Variants of a minibinder against a site-specific integrase

The target is a site-specific integrase from Actinomycetes.

Target sequence: MQLFTVDRRAAERYLDSPVMAGGDLGRLLQHRSISDGTPVFLDDETMLPVEPLCAWARTMSYEELSRSTLKDYGRIMARFAAHQAERGRDVVSATESDLVAYRRARTQLQQRPIGTSAWAKESGVLDQFYGFLKRTGRREHPPVRPAARGRNALSPRLRRGMDVRHLTLDQYRY

Starting binder sequence: MTEEDRKEFQDLLAKLNAKLKELNAIKKKSKATKKRIRQLEKMKKYVENSLKTGLENIPIAVFAN

Predicted complex (target, then binder):
């Protein structure tokens, strides 16, 4: 799976010719309400869209997110999808065990582990994706409950001796 | 796929084929030319498969890596 971003001028740059006026792809993108920066997930062999990742990405383009935010969210999902693919698994049917293993890989096992803040961002995007799958009828229950409703299997471990009341939802939001 | 989408993809495919033929005829290809050929080949593959399947897809001609 390869990650791309929508960029209506990319074809002009690679073709060294205008493709915009009079029938250009800019009108197609405007017709479909797809903003520049929208992530596109394509299959390595066919270059066709990987669903439902592309459908999820299109819904984000309607939310008026910045191009950098869209790019980050696309990279987060592509990274998780690659993790699942390496284990012969997909993103749609991911289990709680899959997400726990992914957190461990990201925060502990890889050469440059990410910190709590970066993981909170990644798990927040995962929560949004599984919320999308539920809303669209593609999955009945998310693999973990949303972190906004309290601790789940993706929550960072509490330090020994810390008061749990000081680590409530306000400190640990996704 | 709409009839308008199909016509635009066919026009784009013709442009991709013409540019690839031009670039592939260069004997000593720079690094930049080789990258450009690879990107055009990806765009071509997407366009061809979209036309063949008729799937409603995001137009790829405007993608960047």
């Amino acid at each position: 799976m390869q990650l791309f971003t929508v960029d209506r001028r990319a074809a002009e740059r690679y073709l060294d010719s205008p493709v915009m006026a009079g029938g250009d792809l800019g009108r197609l993108l405007q017709h479909r309400s797809i903003s520049d920066g929208t992530p596109v997930f394509l299959d390595d062999e066919t270059m066709l869209p990987v669903e439902p990742l592309c459908a999820w990405a299109r819904t984000m383009s309607y939310e008026e997110l910045s191009r950098s935010t869209l790019k980050d969210y696309g990279r987060i999902m592509a990274r998780f999808a690659a993790h699942q693919a390496e284990r012969g698994r997909d993103v749609v049917s991911a289990t709680e065990s899959d997400l726990v293993a992914y957190r461990r890989a990201r925060t502990q096992l890889q050469q440059r582990p990410i910190g709590t803040s970066a993981w909170a961002k990644e798990s927040g995007v995962l929560d949004q994706f599984y919320g999308f799958l539920k809303r669209t009828g593609r999955r009945e229950h998310p693999p973990v409950r949303p972190a906004a409703r309290g601790r789940n299997a993706l929550s960072p471990r509490l330090r020994r001796g810390m008061d749990v009341r000081h680590l409530t939802l306000d400190q640990y939001r996704y | 796929m709409t009839e308008e989408d199909r016509k635009e993809f066919q026009d784009l495919l013709a442009k991709l084929n013409a540019k690839l033929k031009e670039l592939n005829a260069i004997k000593k290809k720079s690094k930049a030319t080789k990258k450009r050929i690879r990107q055009l080949e990806k765009m071509k593959k997407y366009v061809e498969n979209s036309l063949k399947t008729g799937l409603e897809n995001i137009p790829i001609a405007v993608f960047a890596n």

All structures and binding outcomes here are computational predictions, and none comes from an assay.

The first step swaps K to G at position 19, in the binder's first helix, where the lysine lies against target L15. Does this do anything to binding? Yes, it is predicted to weaken it greatly. No reliable bound arrangement emerges, probably because glycine both removes the side chain and loosens the helix. The starting design remains the template, the best version so far.

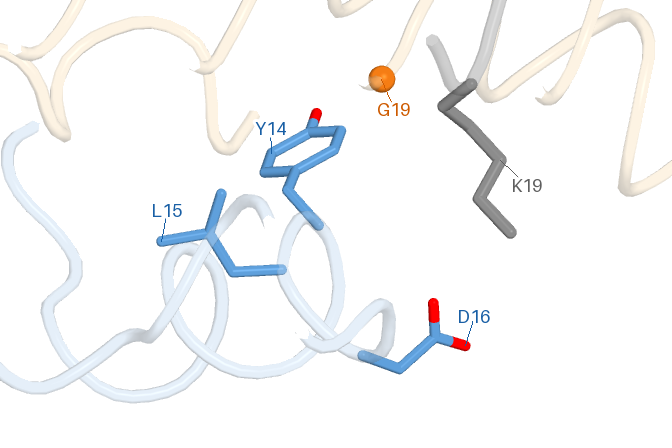
K to G at binder position 19 near target Y14, L15 and D16, with the old side chain gray, the new one orange and target residues blue. Only one of the repeated predictions is pictured each time, with dashes for its possible hydrogen bonds; the discussion ignores those that don't recur across predictions.

Binder E8, in the same helix, touches target G23 and L28. Would E to I at position 8 improve, impair or maintain binding? It likely maintains it, with little predicted change. The isoleucine meets target D24 instead, apparently an even trade, and the swap is not kept.

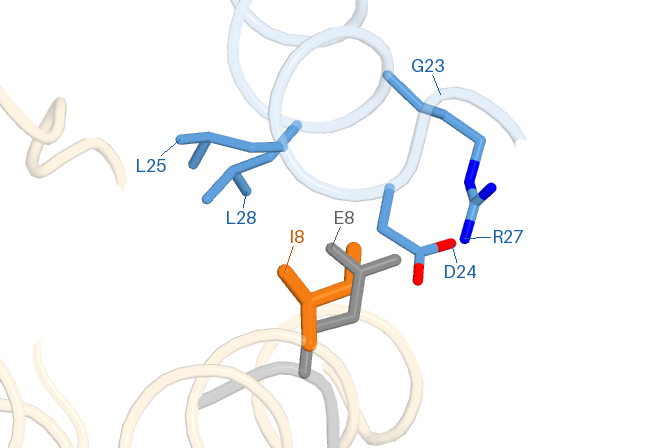
E to I at binder position 8, with target G23, D24 and L28.

Binder F63, in the short strand, rests against target F4. Does binding survive F to P at position 63 intact? Yes, and it is predicted to improve. Proline still touches F4, but the binder shifts: its K19 and R36 form salt bridges with target D16, while its D5 and E8 leave target L28. The rigid ring may favor a seating that brings these charges together. This variant becomes the template.

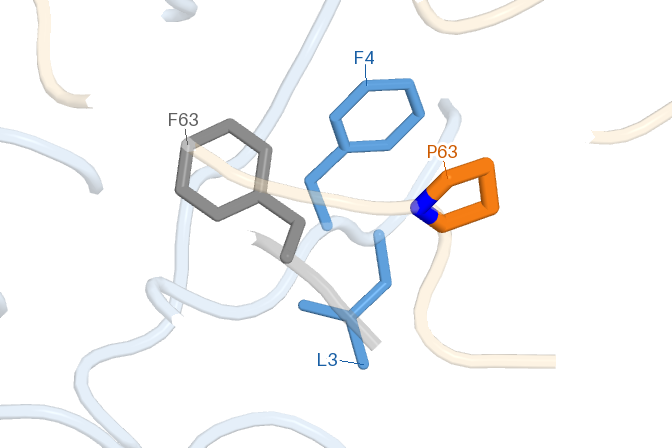
F to P at binder position 63, with target L3 and F4 and the old binder overlaid on the new pose.

Binder K42, in the second helix, hydrogen-bonds to target Q2 and touches F4. Is binding preserved with K to F at position 42? No, predicted binding is sharply reduced. Phenylalanine keeps the F4 contact but cannot supply the hydrogen bond, which suggests that lysine's polar tip matters. The template keeps K42.

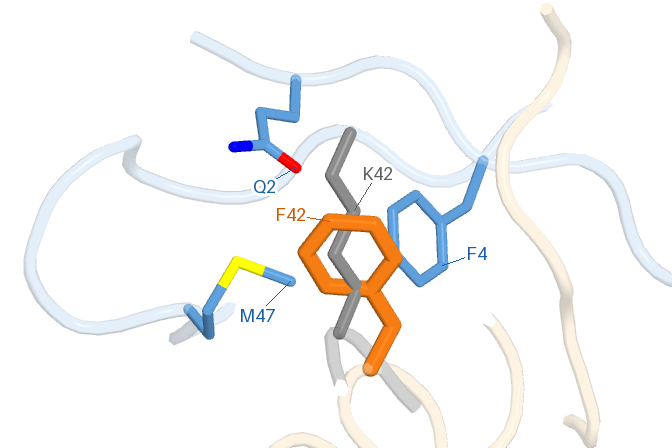
K to F at binder position 42, with target Q2, F4 and M47.

The next step pairs L to F at position 12 with L to A at position 40. Binder L12 only grazes target L15 and V19, while binder L40 sits against target Y14 and L15. Does the pair weaken the interaction? No, the modelled interaction is essentially unaffected. The phenylalanine settles against target L15, and the alanine has no lasting contact. A gain may offset a loss, but neither swap is tested alone, and neither is kept.

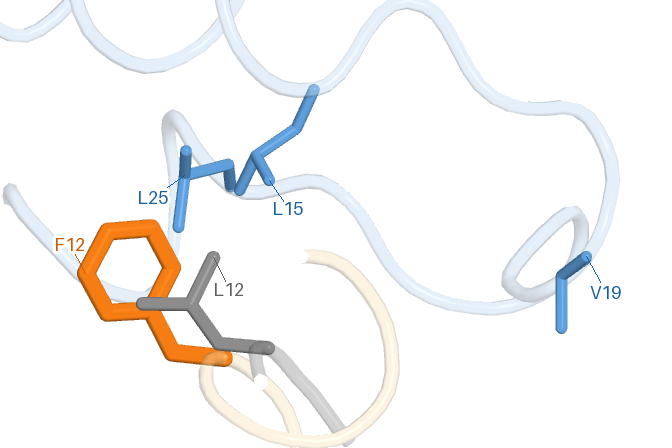
L to F at binder position 12, with target L15, V19 and L25.

Binder Q39, in the second helix, leans on target Y14. Does Q to D at position 39 affect binding at all? Yes, it is predicted to strengthen it greatly. Aspartate keeps that contact and adds a hydrogen bond to Y14, and binder M43 now reaches target F4. The short carboxylate is plausibly well placed to accept a bond from the tyrosine hydroxyl. D39 joins P63 in the template.

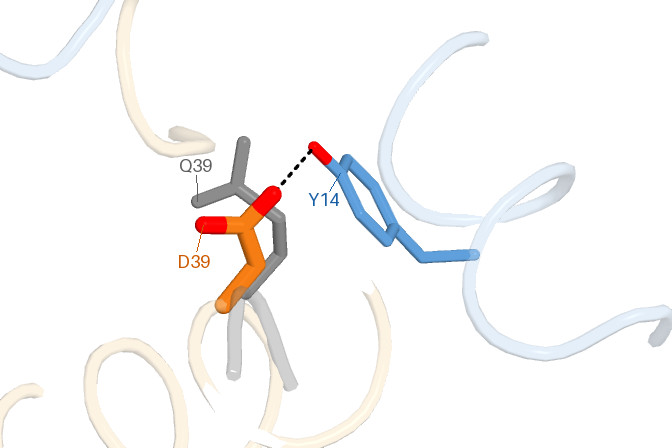
Q to D at binder position 39, beside target Y14.

Binder K19 now has a salt bridge to target D16 as well as its contact with L15. Should K to H at position 19 improve, impair or maintain binding? It is expected to impair it severely. Histidine bonds to the backbone of target Y14 and touches S17, but D16 loses its bridges to both this position and binder R36. A shorter, mostly neutral side chain seems a poor partner for that acid. The lysine stays.

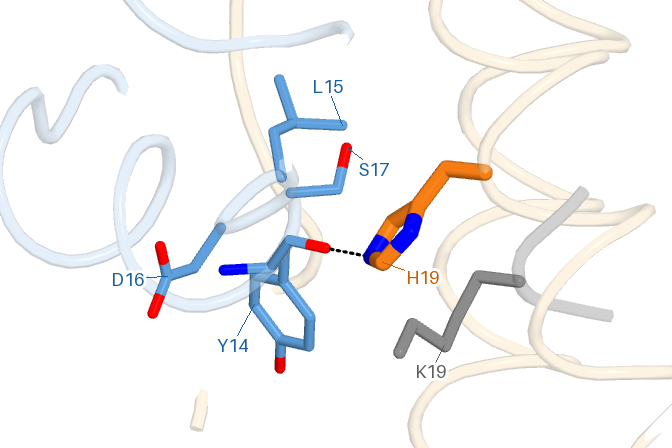
K to H at binder position 19, with target Y14, L15, D16 and S17.

Does binding survive P to G at position 63, where the binder's proline rests on target F4? No, it weakens drastically in the prediction, which finds no convincing placement for the binder. Glycine offers neither a surface for F4 nor any restraint on the backbone, and either loss could be responsible. The template retains proline.

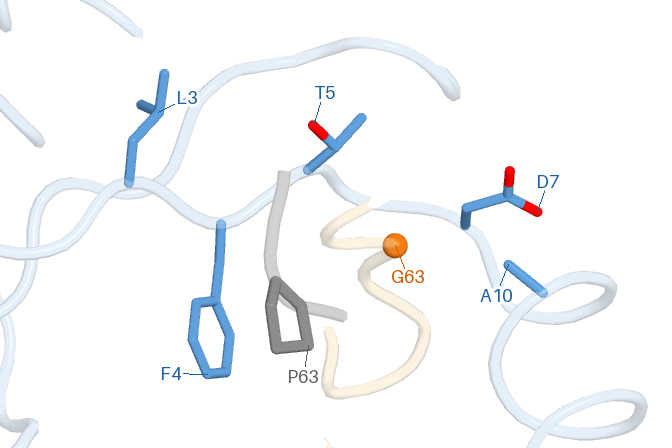
P to G at binder position 63, overlaid on the earlier pose, with target L3, F4 and T5.

Binder T2 and D5, at the start of the chain, have no stable hold on the target. Is binding preserved with T to I at position 2 and D to H at position 5? Yes, computed binding is essentially preserved. The isoleucine finds no regular partner and the histidine only brushes target H31, so this end probably contributes little. Neither swap is carried forward.

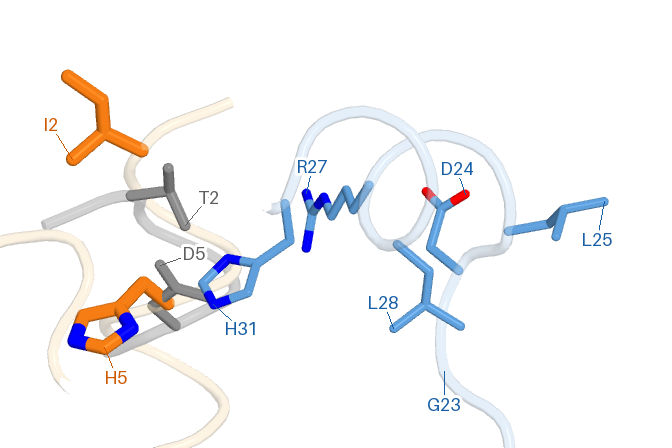
T to I at binder position 2 and D to H at position 5, with target R27, L28 and H31.

Binder A61, in the strand, touches target F4. Does A to N at position 61 weaken the interaction? Yes, the predicted interaction is much weaker. With no trustworthy complex there are no new contacts to read, but a larger, polar side chain may fit badly where the strand lies close to the target. Alanine stays.

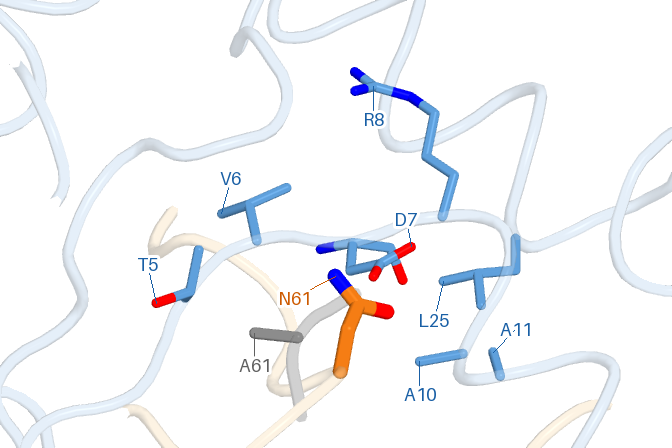
A to N at binder position 61, with target T5, V6 and D7.

Binder R36 lies against target Y14, bonds to its backbone and forms a salt bridge with D16, while binder S50 skims target L48. Do R to Y at position 36 and S to A at position 50 do anything to binding? Yes, together they greatly weaken predicted binding. Tyrosine keeps both Y14 interactions but loses the bridge, and alanine makes no persistent contact. The missing charge is a plausible cause, though the alanine may share the blame. The template is unchanged.

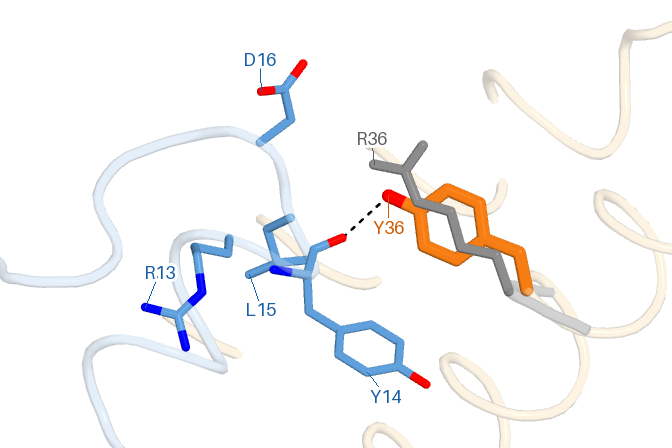
R to Y at binder position 36, with target R13, Y14 and D16.

R to Y at position 36 now comes with K to Q at position 45. The arginine engages target Y14 and D16, and the lysine bonds to the backbone of target E45 and touches T46 and M47. Would this pair improve, impair or maintain binding? It likely impairs it, according to the prediction. Glutamine reproduces the lysine's contacts, while tyrosine again lacks the D16 bridge. Two losses sharing a swap point toward the arginine's importance without isolating it. Both swaps are dropped.

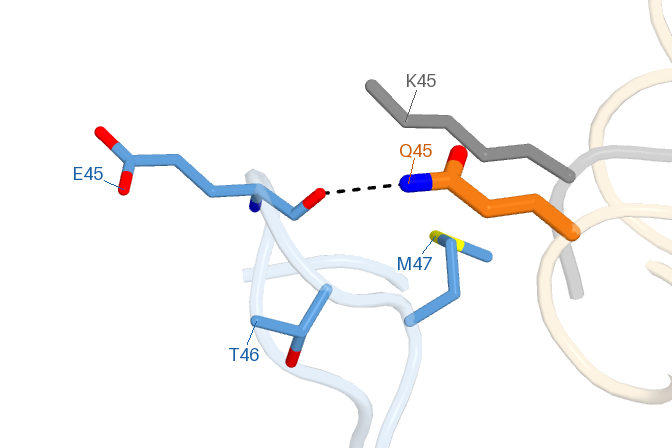
K to Q at binder position 45, with target E45, T46 and M47.

Binder V62 pairs its backbone with target T5 and nestles against A10, A11 and Y14. Does binding survive V to Y at position 62 intact? No, modelled binding falls steeply. Tyrosine keeps these contacts and adds target D7, but binder I60 loses its backbone hydrogen bond to D7. The bulky ring may pry the neighboring backbone away from the target. Valine is retained.

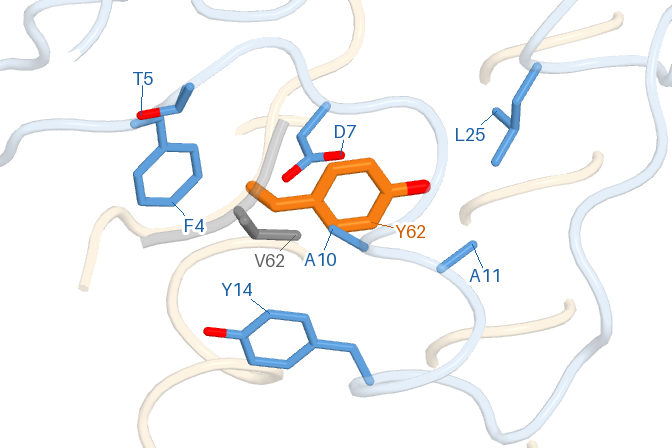
V to Y at binder position 62, with target T5, D7, A10, A11 and Y14.

Binder L16, in the first helix, meets target L15. Is binding preserved with L to Y at position 16? No, it is predicted to be reduced. Tyrosine still meets L15, but binder M43 loses target F4 and binder I58 loses target P49. Making room for the rigid ring perhaps disturbs the fit elsewhere, and the swap is set aside.

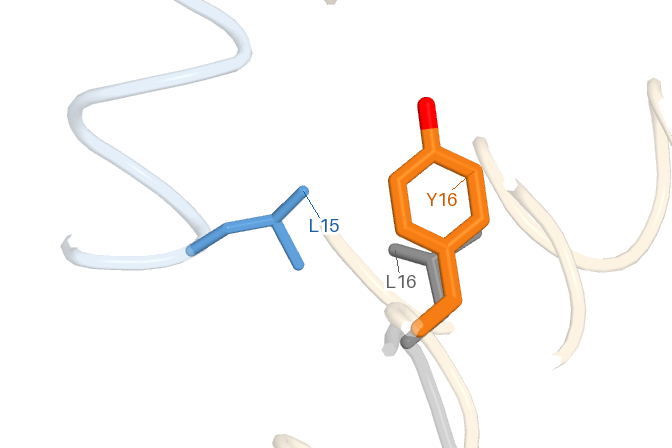
L to Y at binder position 16, beside target L15.

Binder D11, also in the first helix, hardly reaches target M20. Does D to F at position 11 weaken the interaction? No, the computed interaction is about the same. Phenylalanine spreads over target V19, M20 and A21, but other contacts go, including the hydrogen bond from binder K15 to the backbone of target P18. The changes may cancel, and the template stays as it is.

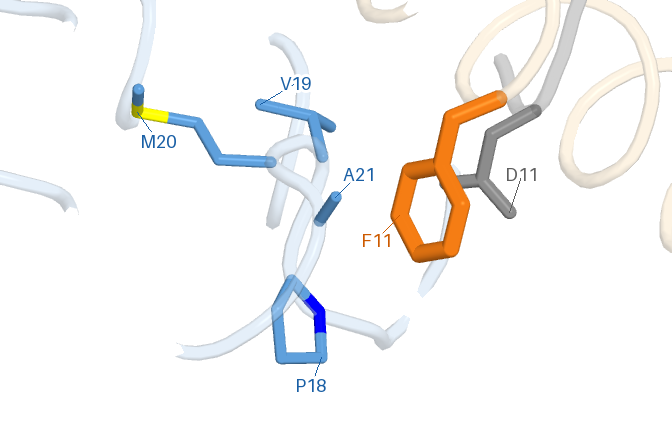
D to F at binder position 11, with target P18, V19, M20 and A21.

Binder N57, in the loop before the strand, lightly touches target I34 and R58. Does N to E at position 57 make any difference to binding? Yes, it is predicted to weaken it greatly. Glutamate lies against R58 but forms no salt bridge, despite the opposite charges. The contacts do not explain so large a loss. Asparagine stays.

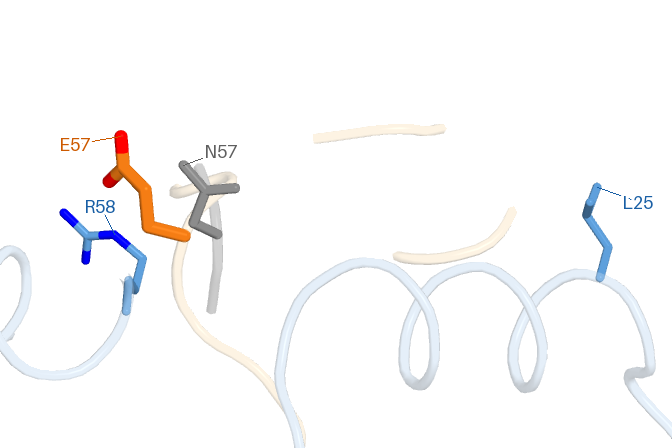
N to E at binder position 57, with target L25 and R58.

Binder L16 touches target L15, and binder P59, in the loop, touches target V6 and I34. Would L to M at position 16 with P to V at position 59 improve, impair or maintain binding? It is expected to improve it. Both new residues keep the same partners, while binder Y46 moves from target F4 to M47 and P49. Flexible methionine may adapt where tyrosine could not, or valine may let the loop settle, but their effects cannot be separated. Both enter the template.

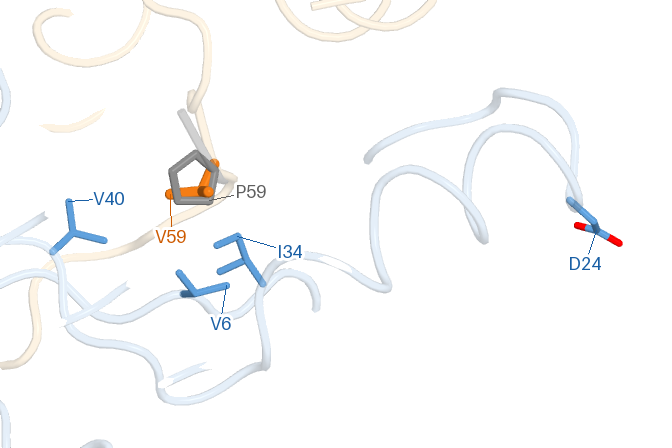
P to V at binder position 59, with target V6, I34 and V40.

Binder P63 still rests against target F4. Does binding survive P to L at position 63? No, predicted binding is far weaker, and no dependable bound structure appears. Since leucine fares poorly like glycine, a hydrophobic side chain alone seems insufficient. The rings of proline and phenylalanine may both suit F4, with proline adding backbone restraint. The swap is discarded.

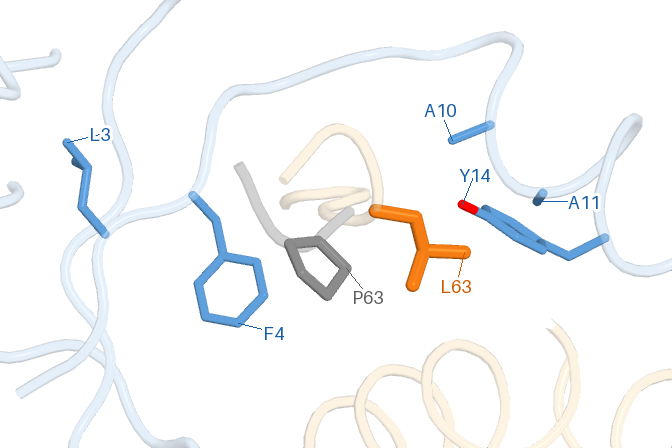
P to L at binder position 63, with target L3, F4 and Y14.

The best design overall carries L to M at position 16, Q to D at position 39, P to V at position 59 and F to P at position 63. It is predicted to bind far better than the start.

Final binder sequence: MTEEDRKEFQDLLAKMNAKLKELNAIKKKSKATKKRIRDLEKMKKYVENSLKTGLENIVIAVPAN

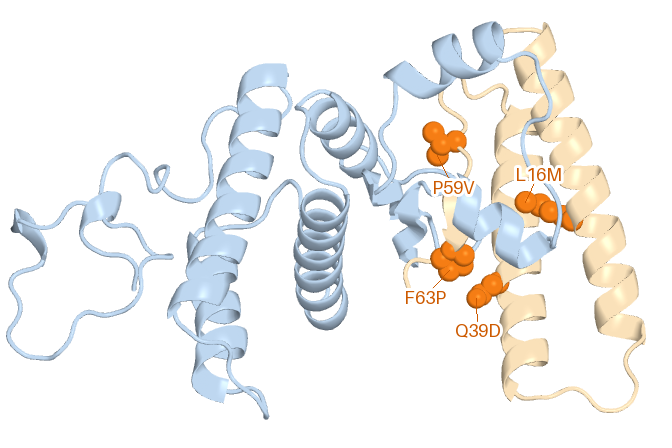
The final complex, with the target pale blue, the binder pale orange and side chains that differ from the start as orange spheres.

The predictions favor a binder that surrounds target Y14, L15 and D16. That means long, positive side chains at binder positions 19 and 36 to pair with D16, and aspartate at 39 to hydrogen-bond with Y14. Against target L15, binder position 16 appears to prefer methionine or leucine to tyrosine.

They also favor a closely fitting stretch at binder positions 60 to 64, whose backbone pairs with target L3, T5 and D7. It does best with small alanine at 61, compact valine at 62 and proline at 63, supported by binder K42 reaching target Q2 and F4. Valine at binder position 59 suits target V6 and I34, at least in company with binder M16.

The swaps to avoid, on these predictions, are those that remove the charged partners of target D16 or Q2, enlarge binder positions 61 or 62, put glycine or leucine at 63, or put glutamate at 57. Extra hydrophobic surface at binder positions 8 and 11 brings no computed gain.